User: The target is a cupin type-2 domain-containing protein: MTEPKIFAHAGQGAWTLTPDGNRRRVLLSTDELMMVEFGFDKGGVGALHSHPHVQASYVAEGRFEVTIDGRTEIVETGGSFIVPSGLVHGVKALEAGRLVDSFTPHRADFLA
The starting antibody Fv, numbered sequentially along each chain: VH: EVQLVQSGAEVKKPGESLKISCKGSGYTFTDDNIGWVRQMPGKGLEWMGIISPLLLKARYSPSFQGQVTISADKSITTAYLQWSSLKASDTAMYYCARDKMSDEMQAYDLWGQGTLVTVSS VL: DIVMTQTPLSSPVTLGQPASISCRSSQSLHPISDRIFLSWLQQRPGQPPRLLIYEASNRFSGVPDRFSGSGAGTDFTLKISRVEAEDVGVYYCMQELATPHTFGGGTKVEIK

Co-folded model of the target and the binder:
Amino acid sequence: MTEPKIFAHAGQGAWTLTPDGNRRRVLLSTDELMMVEFGFDKGGVGALHSHPHVQASYVAEGRFEVTIDGRTEIVETGGSFIVPSGLVHGVKALEAGRLVDSFTPHRADFLA
Amino acid sequence: EVQLVQSGAEVKKPGESLKISCKGSGYTFTDDNIGWVRQMPGKGLEWMGIISPLLLKARYSPSFQGQVTISADKSITTAYLQWSSLKASDTAMYYCARDKMSDEMQAYDLWGQGTLVTVSS
Amino acid sequence: DIVMTQTPLSSPVTLGQPASISCRSSQSLHPISDRIFLSWLQQRPGQPPRLLIYEASNRFSGVPDRFSGSGAGTDFTLKISRVEAEDVGVYYCMQELATPHTFGGGTKVEIK
Repeated sequence: MTEPKIFAHAGQGAWTLTPDGNRRRVLLSTDELMMVEFGFDKGGVGALHSHPHVQASYVAEGRFEVTIDGRTEIVETGGSFIVPSGLVHGVKALEAGRLVDSFTPHRADFLA
Repeated sequence: EVQLVQSGAEVKKPGESLKISCKGSGYTFTDDNIGWVRQMPGKGLEWMGIISPLLLKARYSPSFQGQVTISADKSITTAYLQWSSLKASDTAMYYCARDKMSDEMQAYDLWGQGTLVTVSS
Repeated sequence: DIVMTQTPLSSPVTLGQPASISCRSSQSLHPISDRIFLSWLQQRPGQPPRLLIYEASNRFSGVPDRFSGSGAGTDFTLKISRVEAEDVGVYYCMQELATPHTFGGGTKVEIK
């Protein structure tokens, strides 16, 4: 059983293109919790979807139009939002930006 | 074969408890949610709530909050719907359904055969 | 709650003729992407519901091509190009954008 990586320094990790045209990279993961960075160009859309994992998101940079469970709000740099399990959610980047998302449990589908 | 199989029909009296089951097979049970839907005799479909088998967390329609309990046991890939005290107005057909969650499809794509619950004096 | 209003309540149809069923939502079902969380279900007499159309216009596996879905925003339509005897039943639209997930009131299709 491999010990989990517990530190991630700036610039580490390769970007993966997402199906909706954005970028992601897994920063850190245990079975219980995963931290992922998503990168967006202006106008980029994180398509509406759902998953069983609880997601907490922090806006590291930019301005996002965020929809959760049919309700839409703008969240800017330094703001955050949380998506309880199974709720439909998505984002539109109003400016180029970055989200740092945490998932519990980890997104096994993001690990190659 | 991918399927949801529900427990058999029930005939109960008001005030009795009941727990009905929905067993999933042929897919990874924790990948998708299980919803419960009521259909009263001769009526349409009503969403009761949904459970994440991954987190064992349920969410209820406001109309059913506090009226039923939705639970799951992921070790036997089974979801449950349960009443602590049945009323005659609980007489209905109850369906479980898988809420498929993927980038390619979001829909209730798999339905159990239904469990008829009859509550009468 | 998102209210789904379905018309007509009953659609008696001559065998081989088309049927058209309308569904309206109280709010847009695709606020930030082109994914539309609207499904059509068929419930034949004495049977559980089954999925026909997902995301407004996609036929589910095994569904005949005489069934088609269309629409966007708040207005959606299910069409059956040539009704067959096996199409008798009640048809429901439902939305999954927001919890509670909600159904239309149903449309009974019958052969006259």

Reply: Every structure and effect on binding here is a computational prediction, not a measurement.

User: Call the best design so far the template. For the first trial, how does light-chain Ile32→Thr affect binding strength?

Reply: Predicted binding is about the same, so the template stays. In CDR-L1, isoleucine rests against target Leu48, Thr67, Gly90 and Val91, while the smaller, polar threonine meets Glu65 instead. That hydrophobic packing appears dispensable.

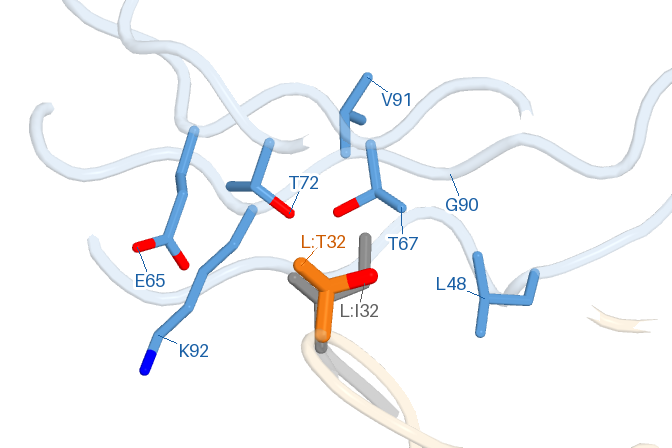
Light-chain Ile32→Thr, with the old side chain gray, the new one orange, and target residues including Leu48, Glu65 and Thr67 blue. Here and below, any dashes link polar atoms that lie close in one sampled model; some don't hold up in repeat predictions, and the text doesn't count them.

User: What would you expect from heavy-chain Asp31→Ile + heavy-chain Gln106→Asp + light-chain Arg35→Phe?

Reply: Expect much weaker binding. In the template, Gln106 in CDR-H3 hydrogen-bonds to target Ser50, Arg35 in CDR-L1 bonds to the target's Leu48 backbone, and Asp31 in CDR-H1 grazes target Pro52. Losing those bonds may matter, but the variant cannot be placed reliably, so its contacts are unknown.

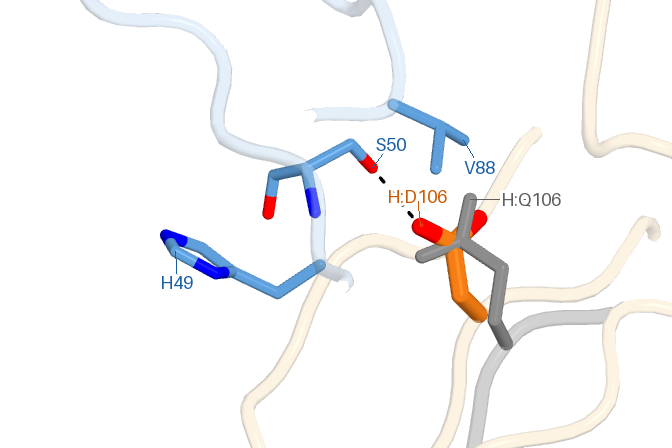
Heavy-chain Gln106→Asp with target His49, Ser50 and Val88.

User: With heavy-chain Arg59→Phe + heavy-chain Met101→Leu + light-chain Thr99→Arg, would the complex be more or less stable?

Reply: Less stable, as modelled. Position 59 in CDR-H2 loses target Leu87, and Leu101 in CDR-H3 keeps target Pro52 but loses His51. In CDR-L3, Arg99 retains one of two hydrogen bonds to target Asp69 and reaches Leu87 and the Ser85 backbone, apparently without compensating.

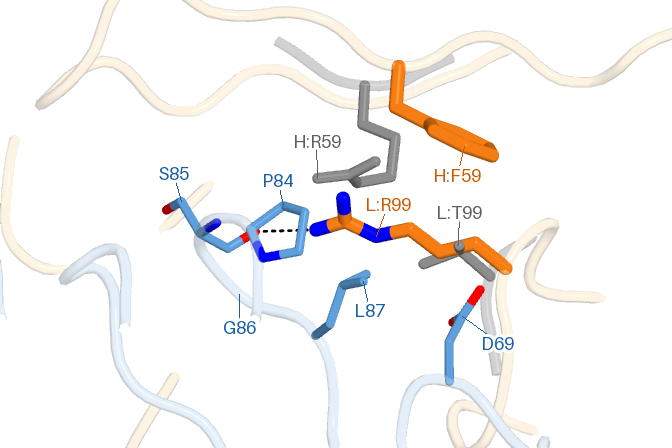
Light-chain Thr99→Arg + heavy-chain Arg59→Phe with target Asp69, Ser85 and Leu87.

User: Would heavy-chain Ser52→Ile + heavy-chain Leu54→Gly + light-chain Arg35→Thr outcompete the template?

Reply: No, it is predicted to lose. In CDR-H2, Ile52 touches target Ser85 without serine's hydrogen bond, and Gly54 has no side chain to cover target Pro52 and Pro105. Light-chain Thr35 loses the bond to the target's Leu48 backbone. Any of these could contribute.

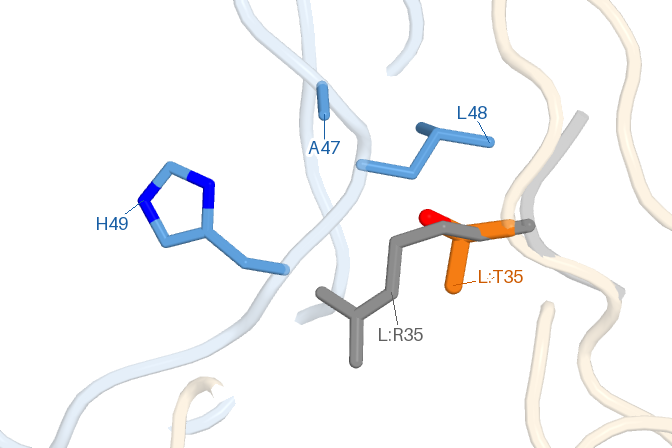
Light-chain Arg35→Thr with target Ala47, Leu48 and His49.

User: I need a binder at least as good as the template. Does light-chain Glu96→Ser clear that bar?

Reply: Yes, it surpasses it in the predictions and becomes the template. Either CDR-L3 residue only grazes target Val88, so contacts don't explain the gain. Removing a charge beside a nonpolar patch may help.

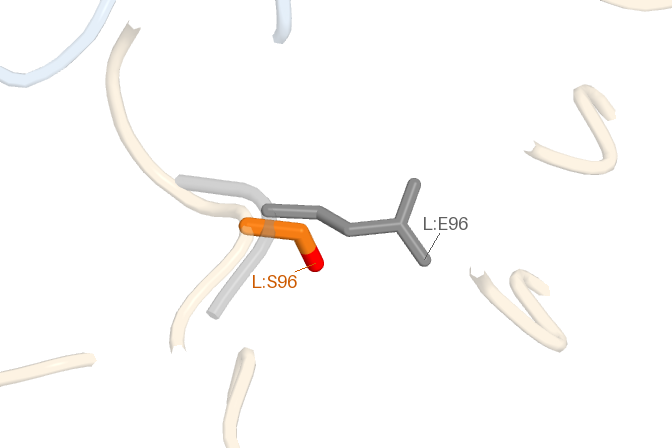
Close-up of light-chain Glu96→Ser.

User: Identify the impact of heavy-chain Ser102→Lys + light-chain Gln27→Thr + light-chain Ala98→Asn.

Reply: Computed binding strength drops sharply. Shortening Gln27 in CDR-L1 removes its hydrogen bond to the target's Gly70 backbone. Two previously little-engaged positions gain bonds: Lys102 in CDR-H3, backbone to backbone with target Ser50, and Asn98 in CDR-L3, to the target's Asp69 backbone. These contacts leave the size of the drop unexplained.

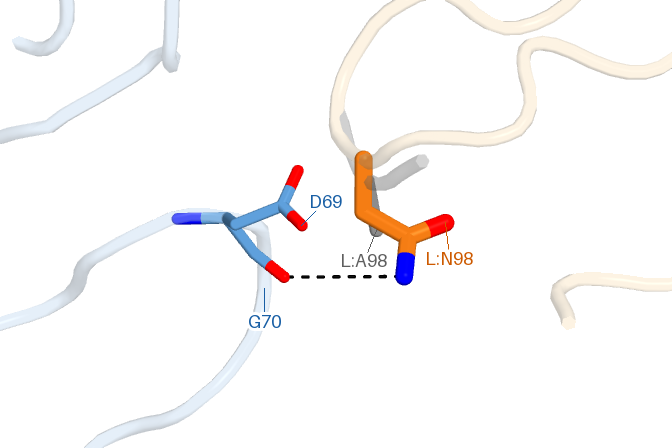
Light-chain Ala98→Asn with target Asp69 and Gly70.

User: What should I expect from heavy-chain Thr30→Leu + Arg59→Thr + Met101→Asn?

Reply: Expect weaker binding. Thr59 loses target Leu87. Asn101 stays against target Ser50, His51 and Pro52 and hydrogen-bonds to Ser50, but loses Gly86. Position 30 in CDR-H1 skims target Pro52 either way. The added bond seemingly cannot replace the packing of the longer side chains.

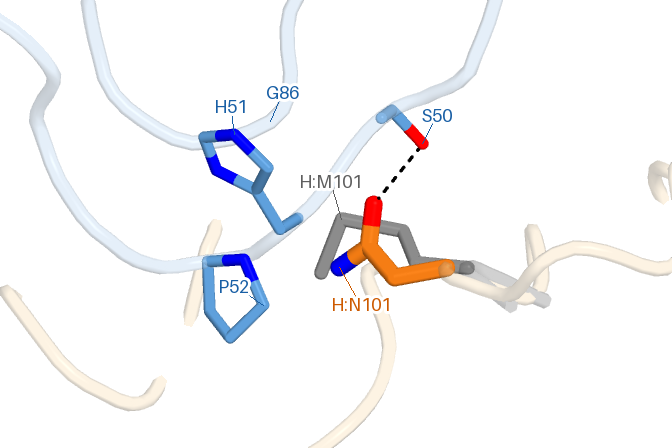
Heavy-chain Met101→Asn with target Ser50, His51, Pro52 and Gly86.

User: Would heavy-chain Met101→Thr + Asp103→Gly + Met105→Gln make the complex more or less stable?

Reply: Less stable, by prediction. Within CDR-H3, Thr101 keeps target Ser50 but loses His51, Pro52 and Gly86. Gln105 loses faint contacts, and position 103 has no lasting partner either way. New light-chain contacts with target Leu48, Thr67 and Asp69 apparently fail to offset the thinner packing.

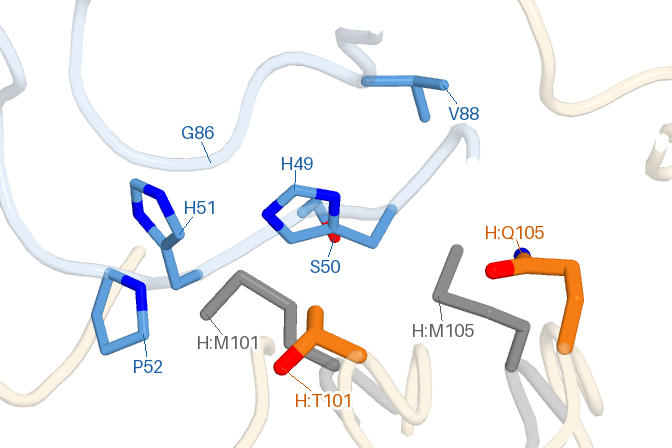
Heavy-chain Met101→Thr + Met105→Gln with target His49, Ser50, His51 and Pro52.

User: Would heavy-chain Asp32→Gly + heavy-chain Asn33→Gln + light-chain Phe37→Leu outcompete the template?

Reply: Yes, it is predicted to, and all three mutations carry forward. In CDR-H1, the longer Gln33 packs against target Gly86 and bonds to its backbone, which asparagine scarcely reaches; position 32 stays unengaged. Leu37 in CDR-L1 keeps target Val88 but releases Leu48. Elsewhere, heavy-chain Leu55 gains target Pro105 and light-chain packing shifts. The new bond is a plausible cause, though not isolated.

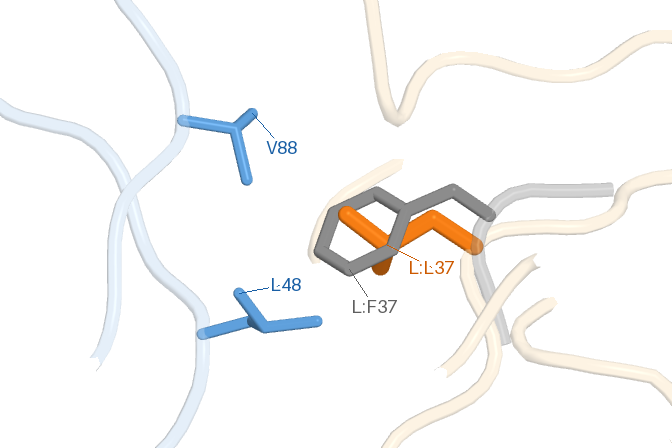
Light-chain Phe37→Leu with target Leu48 and Val88.

User: Does heavy-chain Gly32→Ser + Asp99→Arg + Met101→Thr at least match this template?

Reply: No, its predicted binding falls short. Arg99 in CDR-H3 gains a hydrogen bond to target Ser50, but Thr101 gives up the packing along target Ser50, His51 and Pro52. Heavy-chain Ser32 remains unengaged, while neighbouring Gln33 loses target Gly86. The losses probably outweigh the new bond.

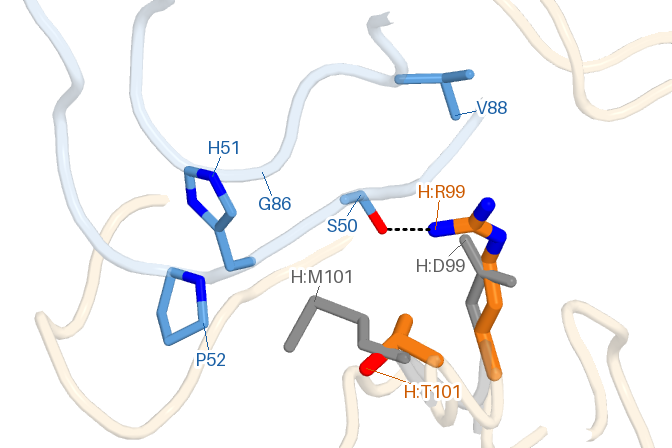
Heavy-chain Met101→Thr + Asp99→Arg with target Ser50, His51, Pro52 and Gly86.

User: How does heavy-chain Met101→Thr + heavy-chain Asp103→Glu + light-chain Ser96→Glu affect binding?

Reply: Modelled binding strength decreases. Thr101 again only brushes target Ser50, although the longer Glu103 now rests against target Pro19. Light-chain Glu96 still just grazes target Val88, but it reverses an earlier gain and may share the blame.

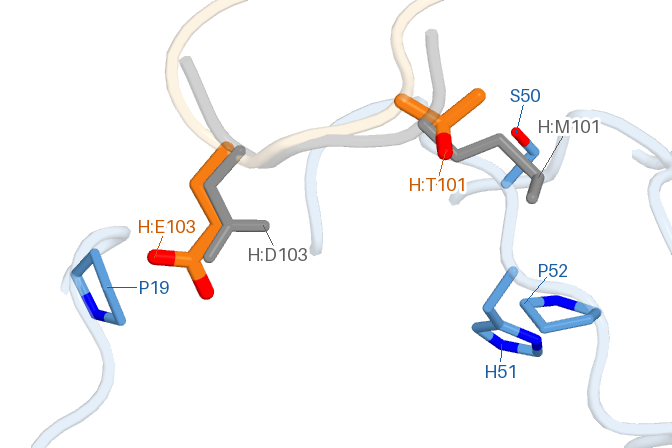
Heavy-chain Met101→Thr + Asp103→Glu with target Pro19, Ser50, His51 and Pro52.

User: What would you expect with heavy-chain Lys57→Tyr + heavy-chain Ser102→Phe + light-chain Ile32→His?

Reply: Expect stronger binding; this becomes the template. Tyr57 in CDR-H2 lies against target Ser85, which lysine hardly reaches. Unlike serine, Phe102 covers target His51, Pro52 and His53 and bonds backbone to backbone with Ser50, while heavy-chain Gln106 loses its bonds there. Light-chain His32 trades target Leu48 for Lys92 and hydrogen-bonds to Thr67. The rings plausibly fill the interface better, but none can be credited alone.

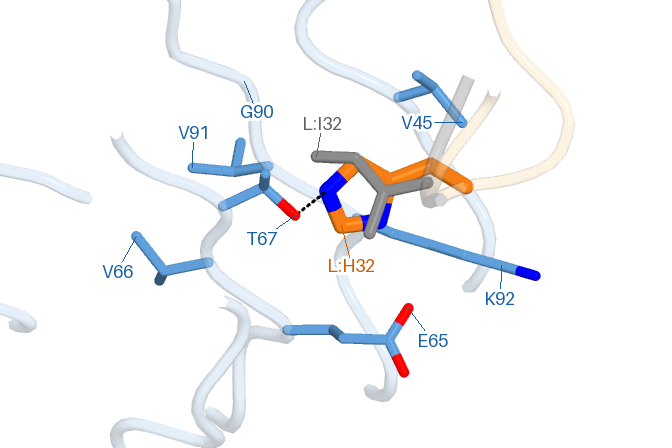
Light-chain Ile32→His with target Glu65, Thr67, Val91 and Lys92.

User: Is the complex more or less stable with heavy-chain Gln33→Arg + heavy-chain Tyr57→Phe + light-chain Leu97→Asp?

Reply: Far less stable, as computed, with no trustworthy arrangement to inspect. The original residues meet target Gly86, Ser85 and Gly70, respectively. Putting charges in place of Gln33's amide and the hydrophobic Leu97 in CDR-L3 could be costly, as could losing tyrosine's hydroxyl.

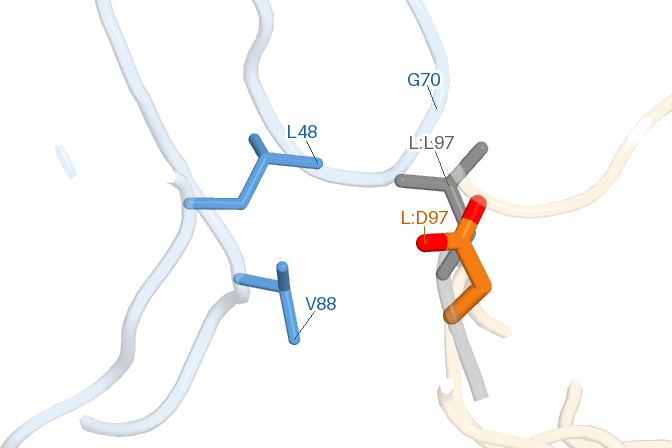
Light-chain Leu97→Asp with target Leu48, Gly70 and Val88.

User: Would heavy-chain Arg59→Ile beat the template to the target?

Reply: No, it is expected to lose. Isoleucine preserves packing against target Leu87 but cannot make arginine's hydrogen bond to the Ser85 backbone. This single mutation suggests that packing alone is not enough here.

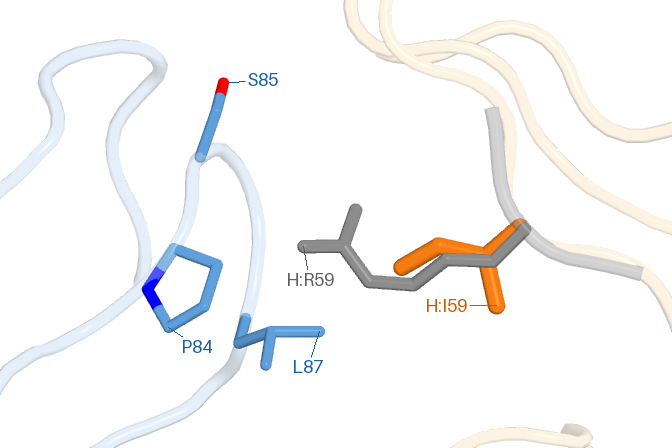
Heavy-chain Arg59→Ile with target Pro84, Ser85 and Leu87.

User: Which design is best overall?

Reply: The current template, predicted to bind far better than the start. It carries heavy-chain Asp32→Gly + Asn33→Gln + Lys57→Tyr + Ser102→Phe and light-chain Ile32→His + Phe37→Leu + Glu96→Ser.
Its sequence: VH: EVQLVQSGAEVKKPGESLKISCKGSGYTFTDGQIGWVRQMPGKGLEWMGIISPLLLYARYSPSFQGQVTISADKSITTAYLQWSSLKASDTAMYYCARDKMFDEMQAYDLWGQGTLVTVSS VL: DIVMTQTPLSSPVTLGQPASISCRSSQSLHPHSDRILLSWLQQRPGQPPRLLIYEASNRFSGVPDRFSGSGAGTDFTLKISRVEAEDVGVYYCMQSLATPHTFGGGTKVEIK

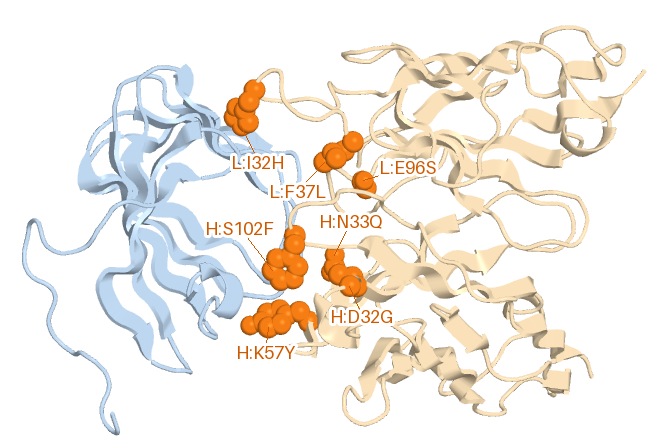
The final complex, target pale blue and binder pale orange, with side chains that differ from the start as orange spheres.

User: What does this target want from a binder?

Reply: The predictions favor large nonpolar side chains over the target's Ser50–His53 loop, supplied by heavy-chain Leu54, Met101 and Phe102. Along the target's Ser85–Leu87 loop, they favor residues that both pack and hydrogen-bond, namely heavy-chain Gln33, Ser52 and Arg59, with the Tyr57 ring alongside.

On the light chain, they favor a small, neutral Ser96, nonpolar Leu37 and Leu97, and hydrogen bonds from Gln27, His32, Arg35 and Thr99 to target Gly70, Thr67, Leu48 and Asp69, respectively.

They argue against replacing heavy-chain Arg59 or Met101, restoring light-chain Glu96, or sacrificing broad packing for one extra hydrogen bond. Only the preferences for heavy-chain Arg59 and light-chain Ser96 rest on single mutations; the others are inferred from combinations.